Designing a minibinder for a bacterial phage tail assembly protein

A tyrosine flanked by two more along one helix is the most distinctive residue of this site on the target, a phage tail assembly protein from bacteria. All structures here are computed models, and all binding outcomes are predictions drawn from them.

Target sequence: MSSPIEQRAFVELPVGVLNKEGELQREAEVRAVTGGDEFYIGMSAEYTRNPNDLVYKTLLLSRCVRRIGTNTVVTMADIKKLHVQDVRALEYAIYKLSYGAAAIPKGDPSKPGGSA

Starting binder: GLSERERERERERERELEAILLPLFGKFLDIASELSKGVKSPAENIEIRLAVYREFDKVAERVRRAAAQ

This is the structural model for those sequences.
Amino acid sequence: MSSPIEQRAFVELPVGVLNKEGELQREAEVRAVTGGDEFYIGMSAEYTRNPNDLVYKTLLLSRCVRRIGTNTVVTMADIKKLHVQDVRALEYAIYKLSYGAAAIPKGDPSKPGGSA
Amino acid sequence: GLSERERERERERERELEAILLPLFGKFLDIASELSKGVKSPAENIEIRLAVYREFDKVAERVRRAAAQ
Repeated sequence: MSSPIEQRAFVELPVGVLNKEGELQREAEVRAVTGGDEFYIGMSAEYTRNPNDLVYKTLLLSRCVRRIGTNTVVTMADIKKLHVQDVRALEYAIYKLSYGAAAIPKGDPSKPGGSA
Repeated sequence: GLSERERERERERERELEAILLPLFGKFLDIASELSKGVKSPAENIEIRLAVYREFDKVAERVRRAAAQ
């Protein structure tokens, strides 16, 4: 059901976005990219129709951004409405979780399989 | 305590590093977009982005080492 291990990062949006009630939302949460995200995007109708980096990036964000303020169901439309500085902050946070030097978990003396 | 001062100093250093690295990361993303122009293969576009990430990681490491001096 839910993933037992999911790295998440809090992101403060430099500009922010208004919610449906007109309240400024400056907080977001992101998760790391998975192989499933990359596979999904590569097979998606949106990317297949327009295989460019901007479409890839927007799809990736819609999958990895888990919350924008009170909005917990983030779509491509939500991503497209963000200020460019907010998009950059989100991309950077996702990059750090997924590919940056800190993305590799520190050694923890754990068994090779099974959990206790 | 003294360890709290050290942790606060580390947080400030990290913020300074992030202020340098975030704009630089943006420039590397612009490079990825330029390299992807005319590329129609989804797999090739992904590989270009990953290659650019690897190059950014090298630069970020050098910046971190310089800041530690």

That tyrosine is target Tyr95, between Tyr92 and Tyr99. The starting binder covers this aromatic stripe with Leu22 and Phe25 from its first helix and Leu50, Tyr53 and Phe56 from its second. It also reaches a patch formed by target Tyr47, Asp53 and Tyr56.

Every replacement is in the binder. Each variant is made from and compared with the running best, initially the starting binder, and its replacements carry forward only if it comes out ahead.

1. Problem: What does Phe25Val + Leu50Phe + Tyr53Trp do? Solution: It comes out behind in the prediction. The original side chains together cover target Glu91 and the tyrosine stripe, whereas the variant cannot be placed reliably. Shrinking one side chain while enlarging two may spoil the fit.

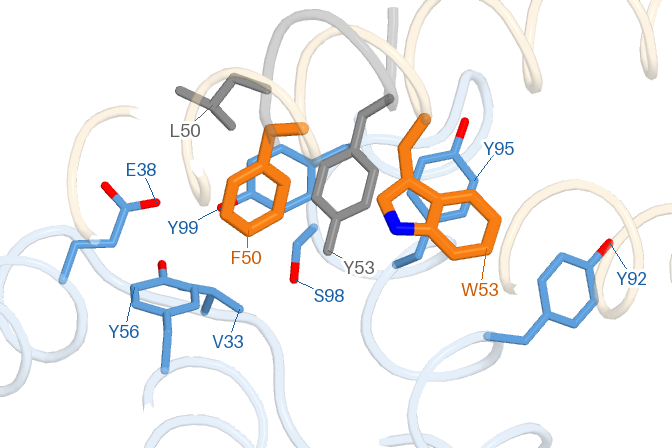
Leu50Phe and Tyr53Trp overlaid on the earlier pose, with old side chains gray, new ones orange and target residues, including Tyr95 and Tyr99, blue. In every panel, a dashed line is a polar contact in that particular model; only those that persist from model to model count as bonds in the text.

2. Problem: How does Asp57Gln, in the second helix, fare? Solution: The predicted effect is negative. The aspartate only grazes target Tyr95, Tyr99, Gly100 and Ala101, and the variant yields no dependable complex, so the contacts leave the loss unexplained.

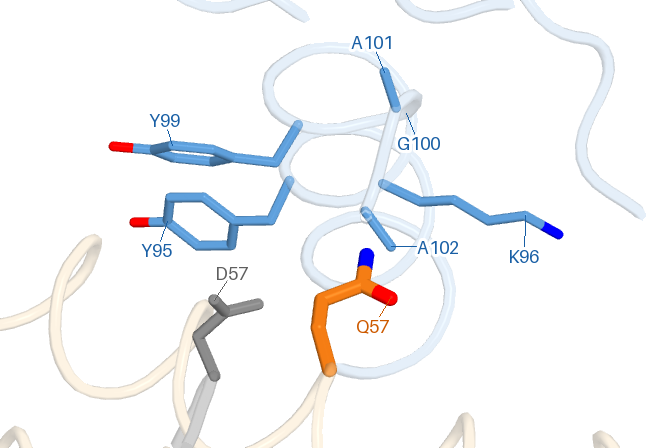
Asp57Gln beside target Tyr95, Tyr99 and Gly100.

3. Problem: What follows from Phe28Tyr + Pro42Leu + Asn45Arg? Solution: The variant comes out far ahead in the prediction and becomes the running best. Binder Leu42 extends proline's contact with target Tyr47 to Ile41 and Tyr56. Binder Arg45 keeps the hydrogen bonds to target Tyr47 and the Pro51 backbone, lies against Asn52, Asp53 and Tyr56, and adds a salt bridge to Asp53. Binder position 28 stays off the interface. Fuller coverage and charge pairing probably help, though no replacement is tested alone.

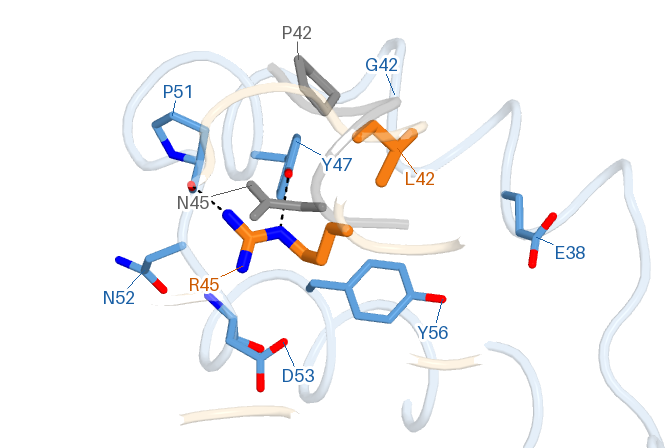
Asn45Arg and Pro42Leu with target Tyr47, Asp53 and Tyr56.

4. Problem: Where does Asp30Glu + Ile46Met + Tyr53Trp land? Solution: It is about level in the prediction. Binder Glu30 loses the salt bridge to target Arg88, while methionine, like isoleucine, meets target Glu38 and Tyr56. Tryptophan keeps target Tyr95 and Tyr99 and adds Tyr92 and Lys96. Gains and losses may cancel.

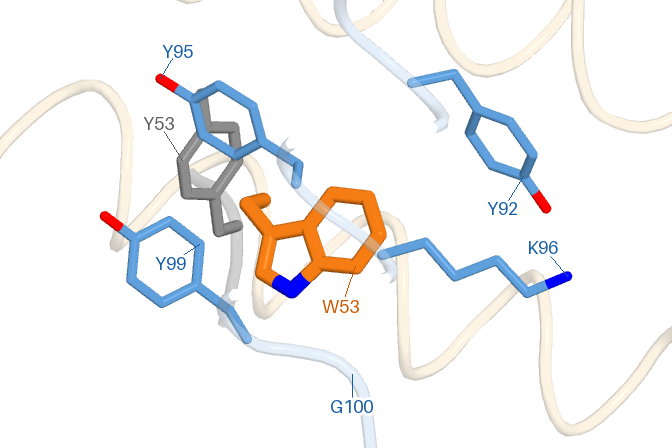
Tyr53Trp among target Tyr92, Tyr95, Lys96 and Tyr99.

5. Problem: What is the effect of Gly1Gln + Ile46Val + Asp57Gln? Solution: The predicted effect is positive, and all three carry forward. Binder Gln57 trades aspartate's hydrogen bond to target Tyr95 for bonds to the Tyr99 and Gly100 backbone, plausibly through its longer reach and hydrogen-donating amide. Valine still meets target Glu38 and Tyr56, and the binder's first residue makes no lasting contact. Since Asp57Gln alone falls behind in variant 2, its value seems to depend on the surrounding sequence.

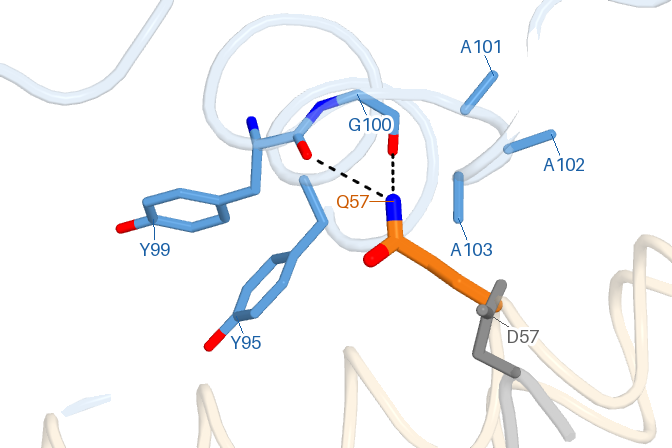
Asp57Gln near target Tyr95, Tyr99, Gly100 and Ala103.

6. Problem: Does Leu29Met, in the first helix, change anything? Solution: It comes out ahead in the prediction and becomes the running best. Leucine touches target Glu91 and Tyr95, methionine only Tyr95. No new contact explains the gain, but the flexible, sulfur-bearing chain may settle better against the ring.

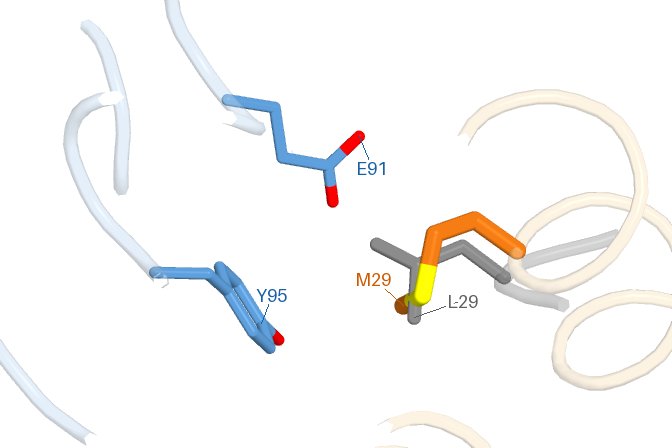
Leu29Met with target Glu91 and Tyr95.

7. Problem: What happens with Asp30Tyr? Solution: The prediction hardly moves. The salt bridge to target Arg88 disappears and tyrosine finds no stable partner, suggesting that this charge pair contributes little.

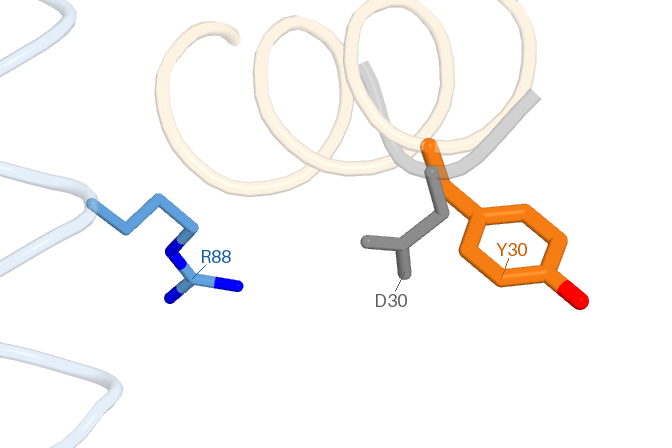
Asp30Tyr and target Arg88.

8. Problem: How does Leu22Lys compare? Solution: The predicted effect is neutral. Leucine rests against target Arg88, Ala89 and Tyr92, and lysine retains the last two. Its long hydrocarbon stem can probably stand in for leucine.

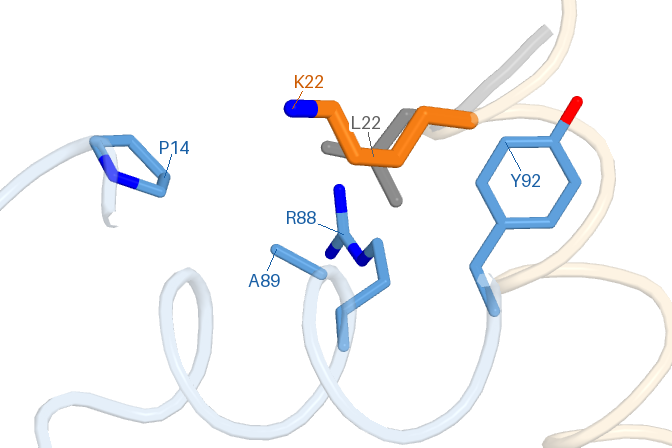
Leu22Lys beside target Arg88, Ala89 and Tyr92.

9. Problem: What comes of Val46Met + Gln57Gly + Arg64Lys? Solution: This variant falls behind in the prediction. Methionine keeps target Glu38 but loses Tyr56. Glycine gives up the hydrogen bond to target Gly100 and the contact with Ala103, and lysine loses arginine's faint touch on target Tyr92. Glycine may also loosen the second helix, although the causes cannot be separated.

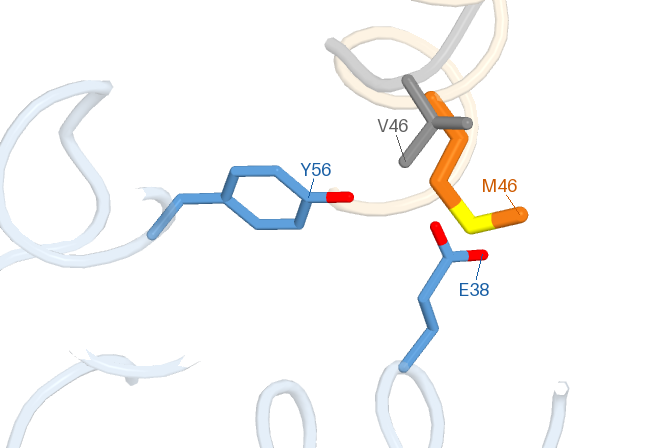
Val46Met with target Glu38 and Tyr56.

10. Problem: What does Ala43Glu + Val63Ile + Arg64Lys do? Solution: It ties roughly with the running best in the prediction. Binder positions 43 and 63 have no lasting target contact before or after, and position 64 shifts from grazing target Tyr92 to touching Ala102. These positions appear peripheral.

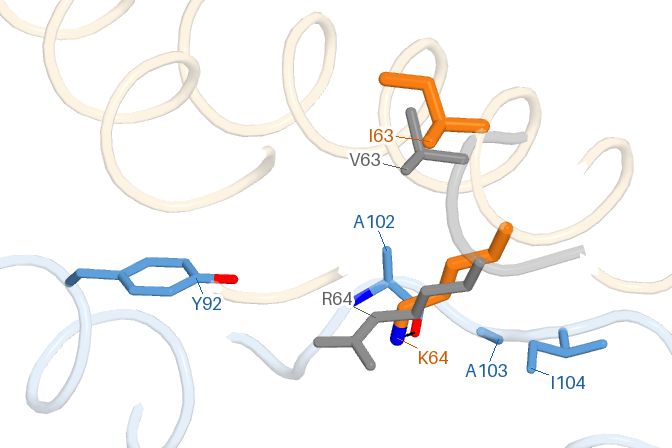
Arg64Lys and Val63Ile with target Tyr92 and Ala102.

11. Problem: How does Leu42Ile + Arg45Asn + Gln57Asp fare? Solution: The predicted effect is negative. Asparagine hydrogen-bonds to target Tyr47 and Asp53 but lacks arginine's salt bridge and its bond to the target Pro51 backbone. Aspartate bonds to target Tyr95 instead of Gly100, while isoleucine still covers target Tyr47 and Tyr56. Shorter reach at binder positions 45 and 57 is a plausible cause.

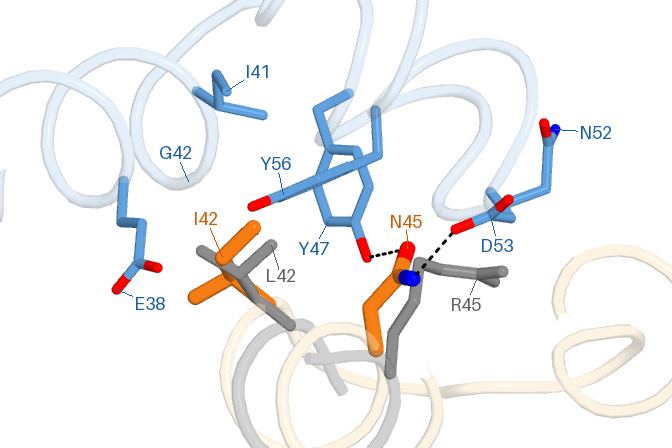
Arg45Asn and Leu42Ile among target Tyr47, Asp53 and Tyr56.

12. Problem: Where does Gly26Val + Met29Arg + Leu42Glu land? Solution: It comes out far behind in the prediction, without a trustworthy bound arrangement. Beforehand, glycine skims target Arg88, methionine meets target Tyr95, and leucine lies against target Glu38, Tyr47 and Tyr56. Putting charges at two nonpolar contacts, one beside a like-charged glutamate, probably costs the most.

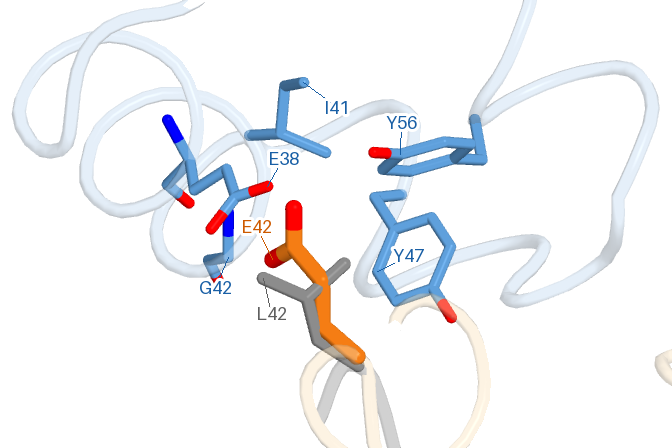
Leu42Glu overlaid on the earlier pose, near target Glu38, Tyr47 and Tyr56.

13. Problem: What follows from Arg7Trp + Asp30Pro + Ser36Glu, all in the first helix? Solution: The predicted effect is strongly negative. Binder position 7 stays clear of the target. Proline loses the salt bridge to target Arg88, but so does the tolerated tyrosine in variant 7, making helix disruption a likelier cause. Glutamate, like serine, only brushes target Asp53, yet may repel it. Binder Lys40 also loses hold of target Tyr47 and Pro51.

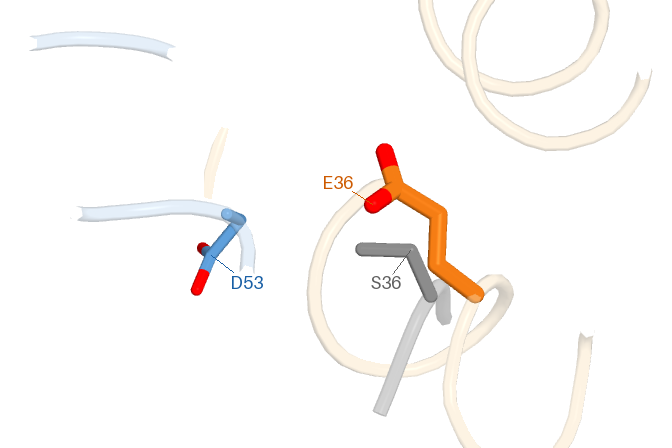
Ser36Glu and target Asp53.

14. Problem: What is the effect of Leu22Ile + Arg49Tyr + Phe56Leu? Solution: The prediction puts it behind. Binder Arg49 forms salt bridges with target Asp53 and Glu91 and a hydrogen bond with Tyr95. Tyrosine bonds to target Asp53 and touches Tyr56 and Lys57, but has no charge to pair with the acids. Binder Leu56 loses target Tyr92, while Ile22 keeps leucine's partners, so suspicion falls on the other two replacements.

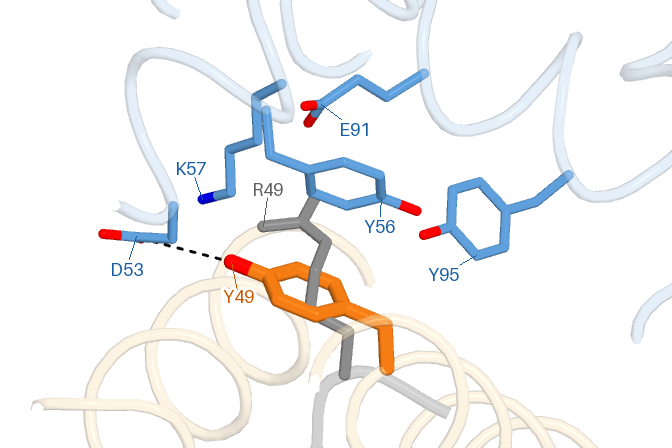
Arg49Tyr among target Asp53, Tyr56, Glu91 and Tyr95.

15. Problem: How does Leu22Ile + Phe25Tyr + Gly26Glu compare? Solution: It comes out behind in the prediction. Isoleucine and tyrosine preserve the earlier packing, and tyrosine adds a hydrogen bond to target Glu91. Glutamate reaches target Arg88 but brings its negative charge close to target Glu91. That repulsion, with the loss of salt bridges to target Lys96 and Arg88, may outweigh the new bond.

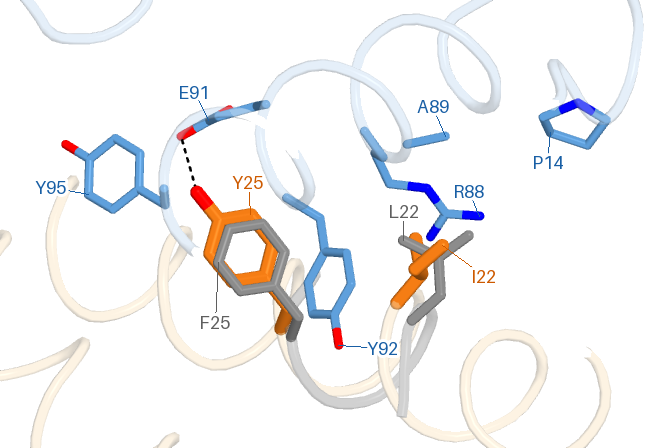
Phe25Tyr and Leu22Ile with target Arg88, Glu91, Tyr92 and Tyr95.

16. Problem: What happens with Phe56Leu + Gln57Phe + Glu61Gln? Solution: The predicted effect is negative. Leucine again fails to hold target Tyr92. Binder Phe57 leans on target Gly100 and Ala101, but its ring cannot make glutamine's hydrogen bond. Either loss could matter, whereas binder position 61 gives up only a glancing contact with target Ala103.

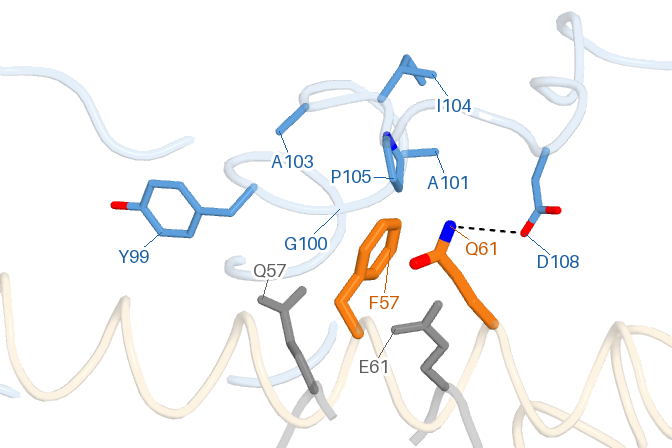
Gln57Phe and Glu61Gln near target Gly100, Ala101 and Ala103.

17. Problem: What comes of Arg7Pro + Leu21Phe + Tyr53Phe? Solution: The prediction is essentially unchanged. Binder Phe53 keeps target Tyr95 and Tyr99, suggesting that the hydroxyl is dispensable. Binder Phe21 firms up a marginal contact with target Tyr92, while the salt bridge to target Arg88 is lost. The proline, like the arginine before it, sits outside the interface.

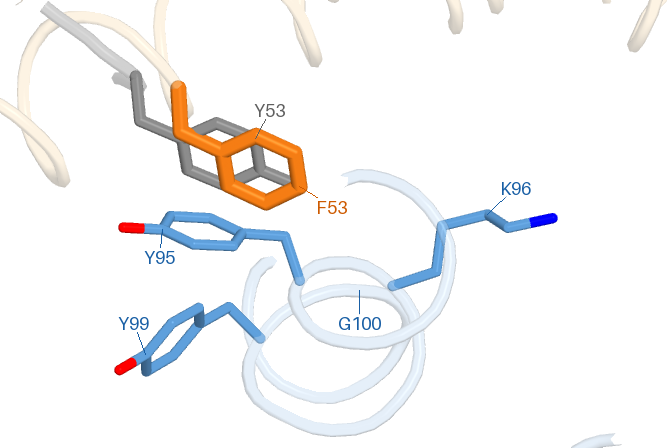
Tyr53Phe beside target Tyr95 and Tyr99.

18. Problem: What does the charge reversal Glu61Lys do? Solution: It comes out about even in the prediction. Glutamate skims target Ala103, and lysine skims target Ala102 and Ala103. Charge probably matters little in such light contact with uncharged residues.

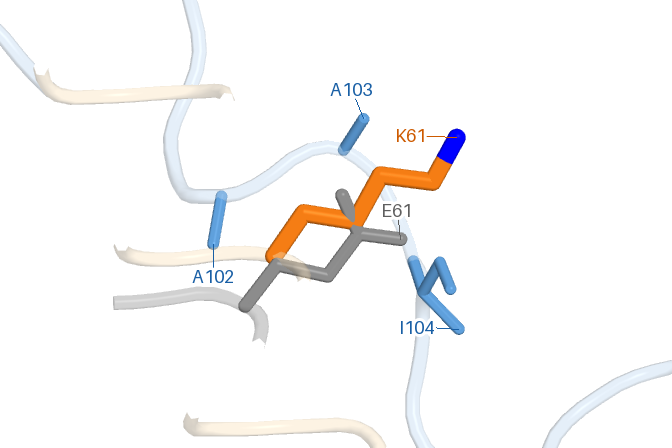
Glu61Lys with target Ala102, Ala103 and Ile104.

The overall best is variant 6, which carries Gly1Gln + Phe28Tyr + Leu29Met + Pro42Leu + Asn45Arg + Ile46Val + Asp57Gln. It comes out far ahead of the starting binder in the prediction, with a confidently modelled interface.

Final binder: QLSERERERERERERELEAILLPLFGKYMDIASELSKGVKSLAERVEIRLAVYREFQKVAERVRRAAAQ

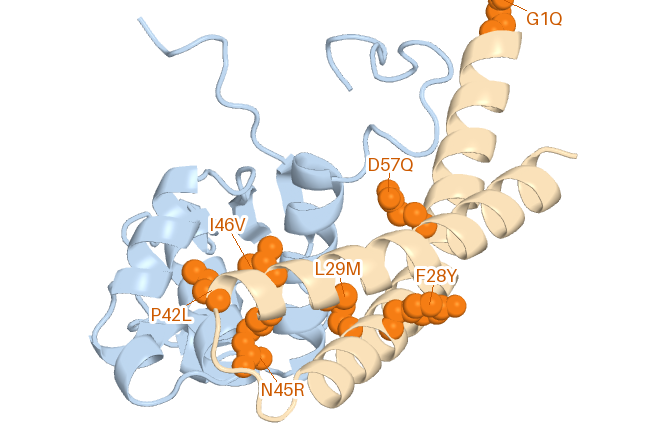
The final complex, with the target pale blue, the binder pale orange and side chains that differ from the start as orange spheres.

Along the target's tyrosine stripe, the predictions favor a nonpolar cover from binder Phe25, Met29, Leu50, Phe56 and an aromatic ring at position 53. Only the benefit of methionine is shown by a lone replacement. Around target Tyr47 and Tyr56, they favor binder Leu42 and Val46, with Arg45 and Arg49 pairing with target Asp53 and the latter also reaching target Glu91. In that setting, binder Gln57 supplies a hydrogen bond to the target backbone at Gly100.

The predictions tolerate some variety at binder positions 22, 30, 43, 61, 63 and 64. Judging from grouped replacements, they disfavor charges at binder positions 29 and 42, acids close to target Asp53 or Glu91, loss of either arginine or of the rings at binder positions 25 and 56, and proline within the contacting stretch of the first helix.